# Side-chain replacements in a minibinder against a winged helix-turn-helix regulator

The target was a winged helix-turn-helix transcriptional regulator from Bacteroidota.

Target sequence: MNPPLFDLTYCPIVPALEVIGGKWKPLVVYHIYLGAQRFGSLLRCIPTISKTMLTQQLRELERDGLLHREVFAEVPSRVEYTLTQTGLSLLPVLKAIGAWGRQLKEQQAVPELVA

Starting binder sequence: MSVDLSEEELHELLIYIRRKMDDNPDLYKDAPFEEFMQLFAEAVFDGDNALAKAYLNEYMKKEPNVKQLVEKFLKQ

Predicted starting complex, target first:
């Protein structure tokens, strides 16, 4: 790996977006962290996601090493998703996004002060 | 019993409660329990331990299901 000495097109956010980009992956990681560890639980926590999309998001997160999928041998079988250490390392980022989002929402007053 | 839990213990308690909800989806469907879960989970996610403990203490007093779950968690 050869780090660039200087590259005006480089953006350190790009690798992060390649892994967690899109609407759904941050939401899935957030809810898994808070204990929604089964497929049905995630659907209930993210009601706007389709079953097909959730399946795809979970597969991609597992492929990228952010979550671990475990199958428990029972009838019917139970599948649970947990965060890996890499997945947990995302939590400070999600906390910062959440804090910024709350701050943004609190500042959504119409700028009557200018008038 | 005092609900003076560390940040890690508060997160573990949240996961414990979510597992009980997933295992018994019909038992924990009432509005006060869902209200507790939303408020408690947000405080835990934010790392606001004082607020998370305040919600625990408030809802343990007025919601038997919350009290039972917390007491079970503390006994293990």
């Amino acid at each position: 790996m050869n780090p660039p000495l200087f590259d005006l097109t480089y953006c350190p956010i790009v690798p992060a977006l390649e892994v967690i980009g899109g609407k759904w992956k941050p939401l899935v990681v957030y809810h898994i962290y808070l204990g929604a560890q089964r497929f049905g639980s995630l659907l209930r926590c993210i009601p706007t996601i389709s079953k097909t999309m959730l399946t795809q998001q979970l597969r991609e997160l597992e492929r990228d090493g952010l979550l671990h999928r475990e199958v428990f041998a029972e009838v019917p079988s139970r599948v649970e998703y947990t965060l890996t250490q890499t997945g947990l390392s995302l939590l400070p980022v999600l906390k910062a996004i959440g804090a910024w989002g709350r701050q943004l929402k609190e500042q959504q007053a119409v700028p009557e002060l200018v008038a | 019993m005092s609900v003076d839990l560390s940040e890690e213990e508060l997160h573990e308690l949240l996961i414990y409660i979510r597992r009980k909800m997933d295992d018994n989806p019909d038992l924990y469907k009432d509005a006060p329990f869902e209200e507790f879960m939303q408020l408690f989970a947000e405080a835990v996610f934010d790392g606001d331990n004082a607020l998370a403990k305040a919600y625990l203490n408030e809802y343990m007093k007025k919601e038997p299901n919350v009290k039972q779950l917390v007491e079970k968690f503390l006994k293990q």

All structures and binding outcomes described here were predicted by computation, and none was measured.

## 1. Variant L14A/R18I/F45D

Incorporating L14A, R18I and F45D was predicted to reduce affinity sharply, so the starting design remained the baseline. Binder Phe45 had nestled among target Tyr30, Tyr33, Leu34, Leu91, Leu94 and Lys95, while binder Leu14 and Arg18 had rested against target Leu34 and Gly35, respectively. The variant could not be placed reliably. A carboxylate would be costly to bury in that largely nonpolar pocket, although the other replacements may also have contributed.

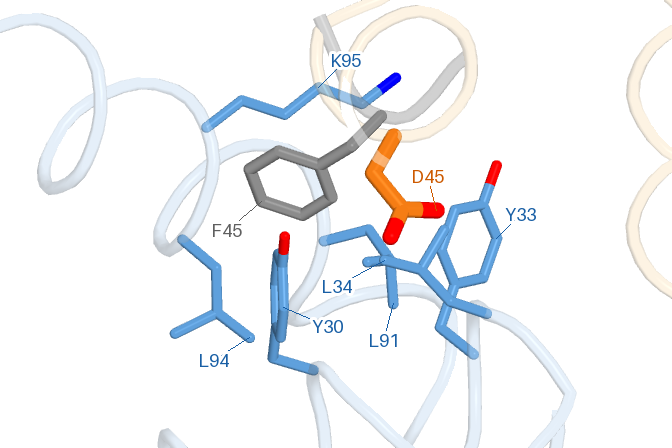
F45D, laid onto the baseline pose near target Tyr30, Tyr33 and Leu91, with the old side chain gray, the new one orange and target residues blue. Only one of the repeated predictions is pictured each time, with dashes for its possible hydrogen bonds; the text goes by what most predictions agree on, which may be fewer bonds.

## 2. Variant L14V/F45K

Swapping in L14V and F45K left a far weaker predicted binder, with no dependable binding mode. Valine shortened the side chain that had reached target Leu34, and lysine put a charge where the aromatic ring had been. Variants with either charge at binder position 45 had now fared badly, consistent with a pocket that prefers hydrocarbon.

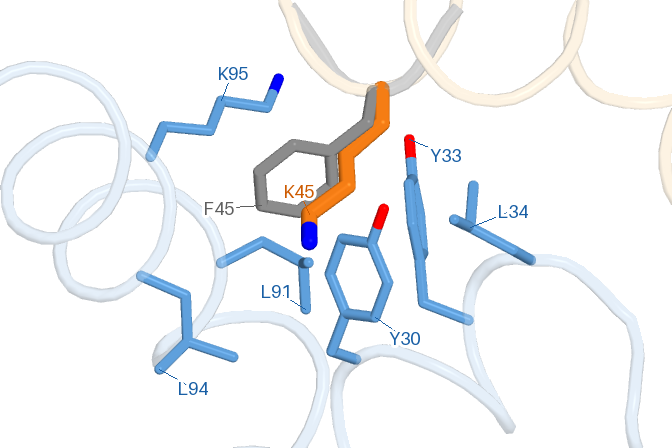
F45K, laid onto the baseline pose among target Tyr30, Tyr33, Leu91 and Lys95.

## 3. Variant Q38H/A41G

Against the baseline, the Q38H/A41G variant was predicted to bind tighter, and it became the new baseline. Neither glutamine nor histidine at binder position 38 made a persistent contact, and glycine at 41 only grazed target Leu34, as alanine had. The contacts did not explain the gain.

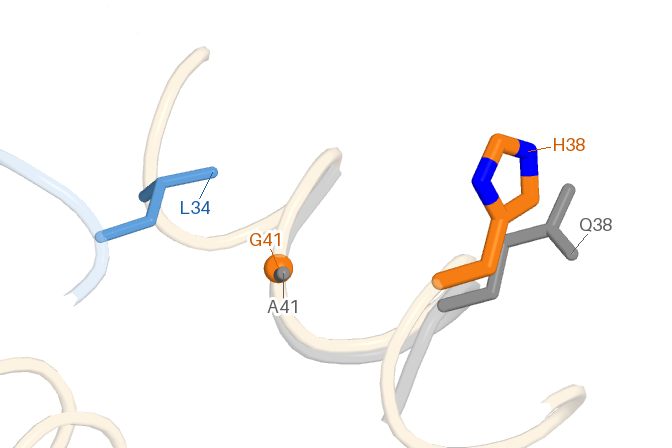
A41G and Q38H, shown with target Leu34.

## 4. Variant L14Y/I15F/R18K

Incorporating L14Y, I15F and R18K greatly lowered the predicted affinity. The original residues, all on the binder's first helix, had lain along target Leu34 and the loop after it, with binder Ile15 just brushing target Gly35 and Gln37. No convincing complex emerged. The aromatic rings may have crowded this stretch, or lysine may have substituted poorly for arginine's flat guanidinium group.

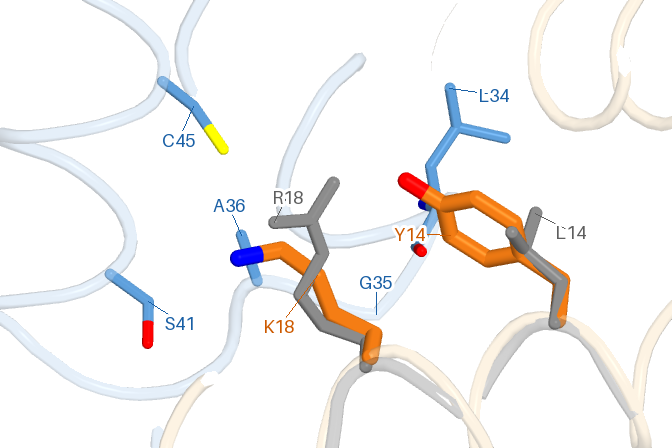
R18K and L14Y, laid onto the baseline pose beside target Leu34, Gly35 and Ala36.

## 5. Variant D22H/D23W

Swapping in D22H and D23W gave a much weaker predicted binder whose position on the target was uncertain. Binder Asp22 had hydrogen-bonded to target Ser41 and formed a salt bridge with target Arg44, while binder Asp23 had paired with target Arg38. Bulky rings without negative charge could not reproduce those ion pairs, a likely reason for the loss.

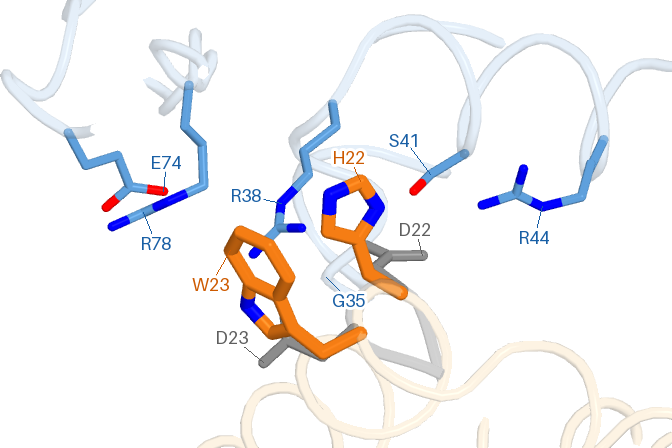
D22H and D23W, laid onto the baseline pose near target Arg38, Ser41 and Arg44.

## 6. Variant L14S/P25L

Compared with the baseline, L14S/P25L was computed to bind tighter, and both replacements were carried forward. Where leucine had leaned on target Leu34, binder Ser14 hydrogen-bonded to that residue's backbone. Leu25, in a binder loop, lay against target Arg44, whereas proline had made no lasting contact. Binder Ile15 and Val44 also gained contacts with target Gly35 and Leu34, respectively, and binder Arg19 was no longer close to the like-charged target Arg38. The smaller serine may have allowed a snugger fit, but its share could not be separated from that of leucine.

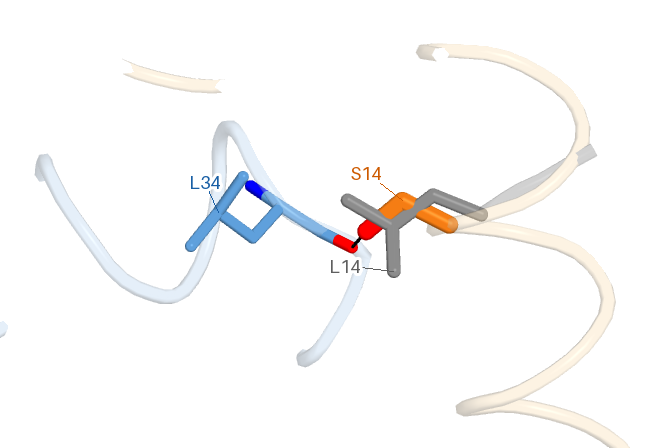
L14S beside target Leu34.

## 7. Variant H11Y/I15L

Incorporating H11Y and I15L was predicted to reduce affinity, and the baseline stood. Binder His11 had rested on target Tyr33 and hydrogen-bonded to its backbone, while binder Ile15 had met target Gly35. The variant docked differently, with Tyr11 against target Leu91, Pro92 and Lys95, and Leu15 against target Leu91. This new packing apparently did not repay the loss of the original arrangement.

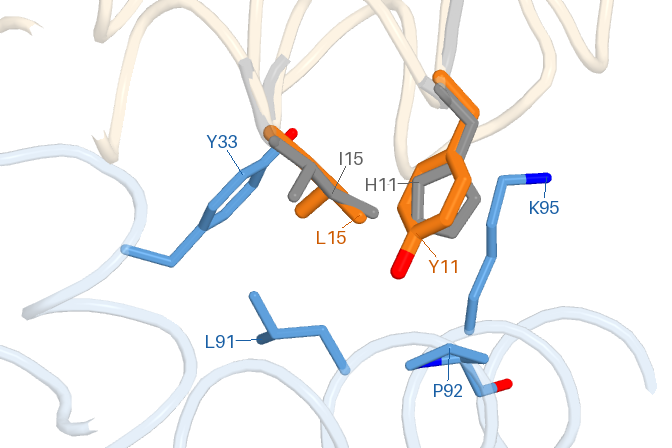
H11Y and I15L, with the old binder laid onto the new pose, near target Tyr33, Leu91, Pro92 and Lys95.

## 8. Variant D22W/D46P

Swapping in D22W and D46P made the design a far weaker binder in the prediction, and no reliable pose remained. Binder Asp22 had engaged target Ser41 and Arg44, and binder Asp46 had formed a salt bridge with target Arg102. Both charges were removed. Proline, which lacks a backbone amide hydrogen, may also have disturbed the binder's second helix.

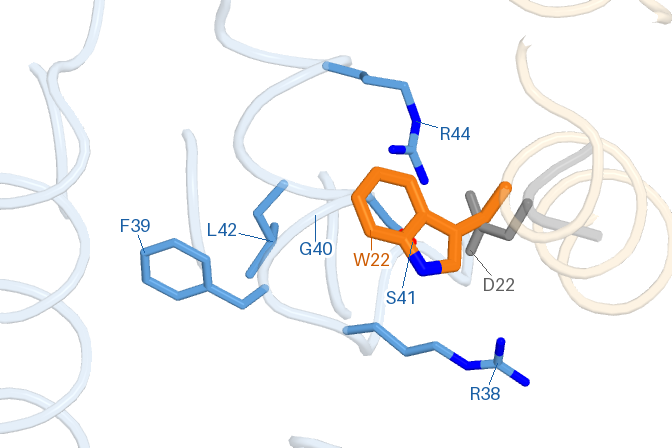
D22W, laid onto the baseline pose near target Arg38, Ser41 and Arg44.

## 9. Variant S14L/I15L/F33A

The S14L/I15L/F33A variant was predicted to bind more weakly than the baseline. Both new leucines touched target Leu34, but the hydrogen bond to its backbone disappeared, as did the contacts of binder Arg18 with target Ala36 and binder Val44 with target Leu34. Binder Arg19 again approached target Arg38. This partial reversal of variant 6 suggested a preference for serine at 14. Binder position 33 stayed off the interface, so any effect there was presumably indirect.

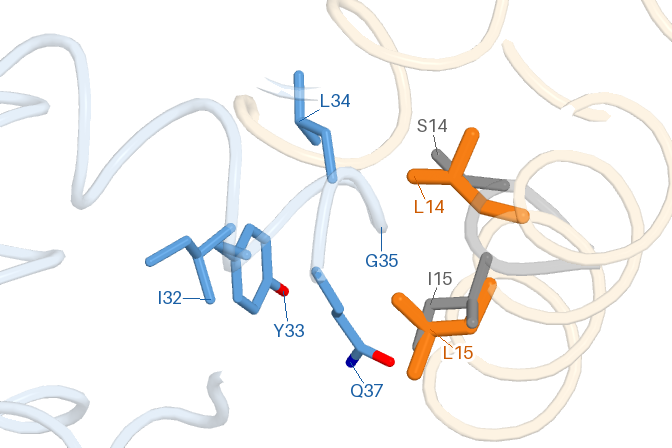
I15L and S14L along target Tyr33, Leu34 and Gly35.

## 10. Variant D22E/G41Y

Incorporating D22E and G41Y cut the computed affinity steeply and left the binding mode unresolved. Glutamate kept the charge of binder Asp22, but its extra methylene may have misaligned the carboxylate with target Ser41 and Arg44. Alternatively, tyrosine may have found no room where binder Gly41 had skimmed target Tyr30 and Leu34.

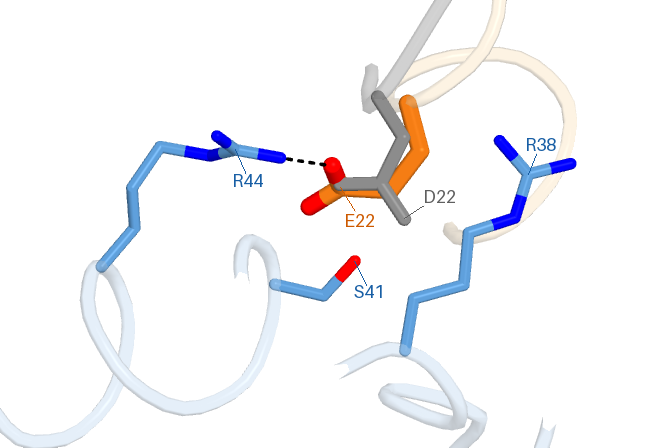
D22E with target Arg38, Ser41 and Arg44.

## 11. Variant H11Y/I15L/E42A

Swapping in H11Y, I15L and E42A produced a stronger predicted binder, which became the baseline. Binder Tyr11 kept histidine's hydrogen bond to the backbone of target Tyr33 and covered both Tyr33 and Leu34. Binder Leu15 met target Leu34, where isoleucine had met Gly35. The gain came even though binder Ser14 and Val44 lost their contacts with target Leu34, and binder Arg18 and Arg19 drew near target arginines.

Only E42A distinguished this design from variant 7, so it made the difference in this background. Yet alanine, like glutamate, had only a glancing contact with target Tyr30. Removing a carboxylate from the rim of the nonpolar pocket may have favored the original docking arrangement.

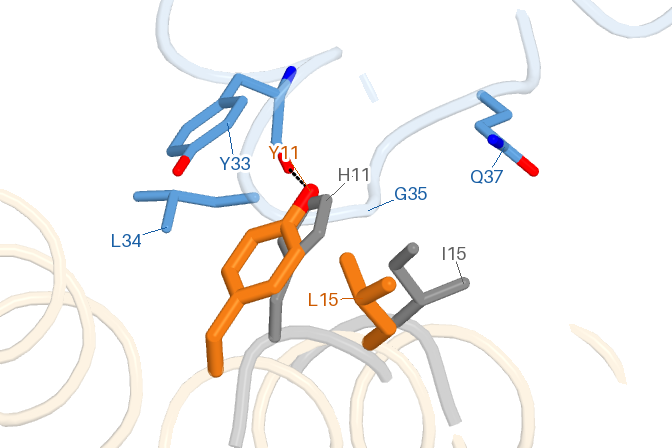
I15L and H11Y beside target Tyr33, Leu34 and Gly35.

## 12. Variant D22T/L25V/A42S

Relative to the baseline, D22T/L25V/A42S was predicted to bind far more weakly, with no trustworthy placement. Threonine could not replace the salt bridge from binder Asp22 to target Arg44, and valine had less reach than the leucine that had lain against the same arginine. Serine added a hydroxyl near target Tyr30. A loosened hold on target Arg44 was a plausible cause, though not an isolated one.

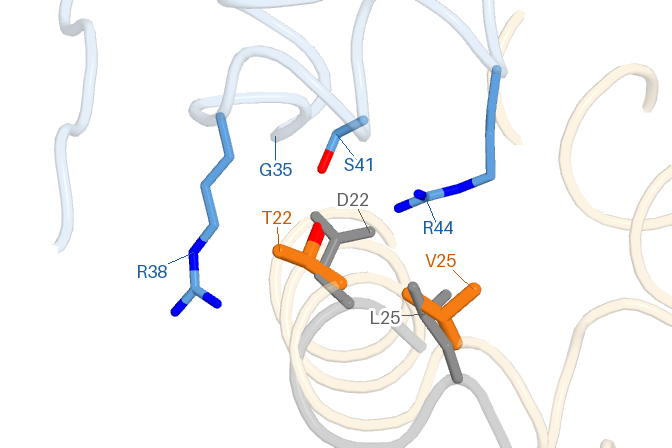
D22T and L25V, laid onto the baseline pose near target Arg38, Ser41 and Arg44.

## 13. Variant R19K/F45V

Incorporating R19K and F45V brought a large fall in predicted affinity and no well-defined complex. Binder Arg19 had hydrogen-bonded to target Gln37 and paired with target Glu80; lysine preserved its charge but not its geometry. Valine was probably too small to fill the space that binder Phe45 had occupied between target Tyr30, Tyr33, Leu91, Leu94 and Lys95, suggesting that nonpolar character alone was insufficient.

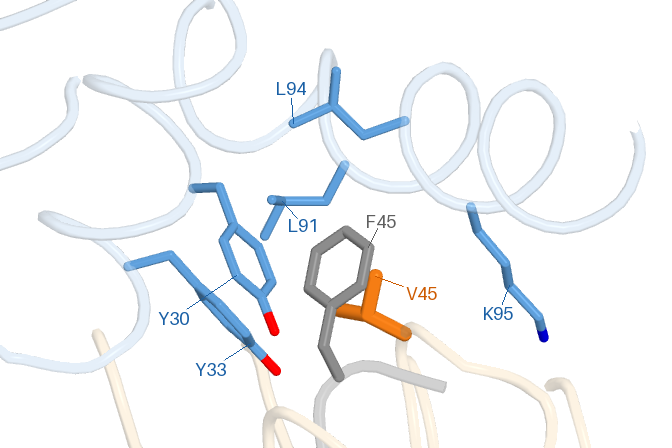
F45V among target Tyr30, Tyr33, Leu91, Leu94 and Lys95.

## 14. Variant E34M/L56A

Swapping in E34M and L56A strengthened the modelled binding, and both were kept. Binder Glu34 had only brushed target Arg44 and Cys45, whereas methionine settled against Arg44, a reminder that arginine offers a packing surface as well as a charge. Binder Ser14 regained its hydrogen bond, binder Arg18 formed one with target His31, and the close approaches between binder and target arginines disappeared. Binder position 56 stayed clear of the target, though an indirect contribution could not be excluded.

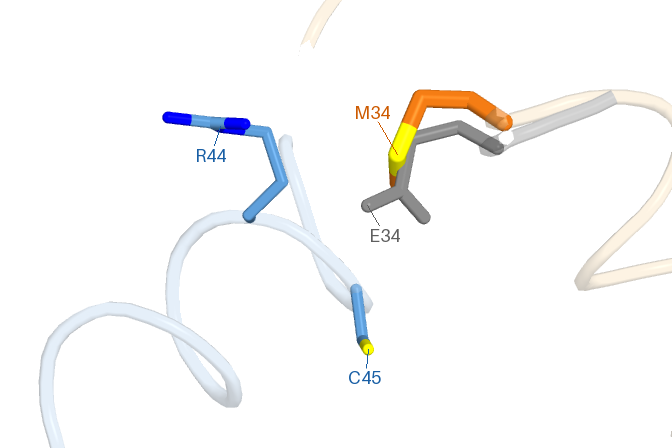
E34M beside target Arg44 and Cys45.

## 15. Variant R19H/F45M/D46W

Set against the baseline, R19H/F45M/D46W was computed to bind much more weakly. Binder His19 retained a hydrogen bond to target Gln37, and binder Met45 touched the same pocket residues as phenylalanine. Binder Trp46 lay against target Lys95 and Gly98 but gave up the salt bridge to target Arg102. Binder Arg18, Met21 and Asp22 also lost contacts. The missing ion pair and the exchange of a rigid ring for a flexible chain may both have mattered: touching the same residues need not mean fitting them equally well.

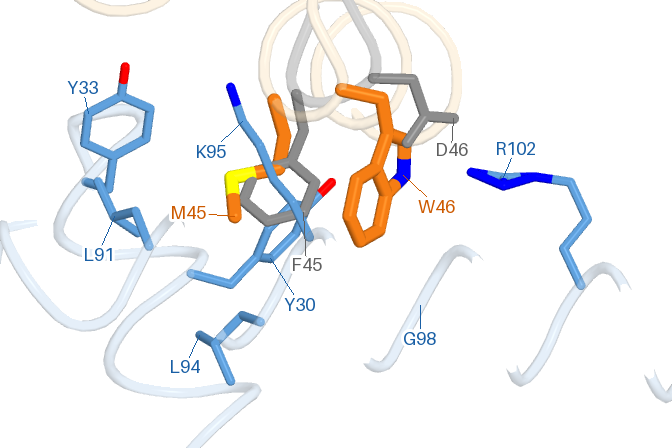
F45M and D46W with target Tyr30, Tyr33, Lys95, Gly98 and Arg102.

## 16. Variant Y16F/E63S/K72E

Incorporating Y16F, E63S and K72E was predicted to boost affinity, and all three were retained. None of these binder positions made a sustained contact with the target before or after replacement, so the contacts offered no explanation.

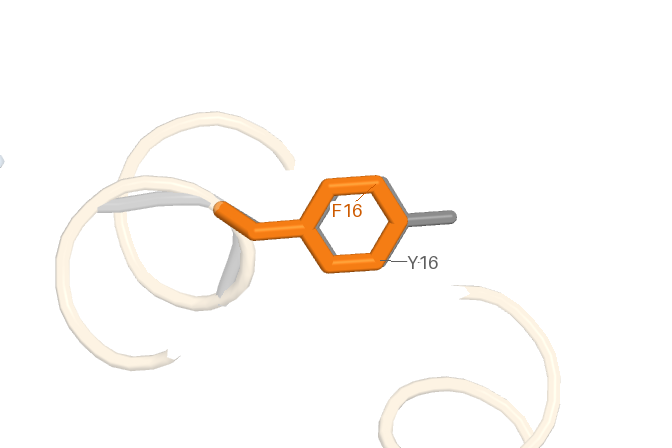
Y16F, with no target residue close enough to be drawn.

## The final design and what the predictions favored

Variant 16 was the best design overall, with a confidently modelled interface and far better predicted binding than the start. It carried H11Y, L14S, I15L, Y16F, P25L, E34M, Q38H, A41G, E42A, L56A, E63S and K72E.

Final binder sequence: MSVDLSEEELYELSLFIRRKMDDNLDLYKDAPFMEFMHLFGAAVFDGDNALAKAYANEYMKKSPNVKQLVEEFLKQ

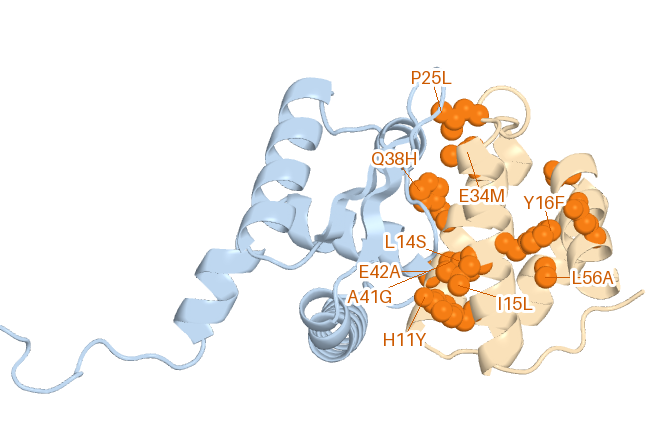
The final complex, with the target pale blue, the binder pale orange and side chains that differ from the start as orange spheres.

The predictions favored an aromatic anchor together with well-placed acids. Binder Phe45 filled the pocket formed by target Tyr30, Tyr33, Leu91, Leu94 and Lys95. Binder Asp22 hydrogen-bonded to target Ser41 and, in the final model, to the backbone of target Gln37 and Arg38, while binder Asp23 and Asp46 paired with target Arg38 and Arg102, respectively. Every variant that altered position 22 or 45 fared far worse, although each also carried other replacements.

Around these anchors, the favored binder followed the target from Tyr33 to Gln37, using Tyr11 and a small Ser14 for hydrogen bonds to the backbone, and Leu15, Arg18 and Arg19 for packing. It set nonpolar Leu25 and Met34 against target Arg44 and kept positions 41 and 42 small. The predictions argued against charged, smaller or more flexible side chains at binder position 45, against lengthening or neutralizing Asp22, against removing the acids at 23 and 46, and against bulky rings at 14, 15 and 41.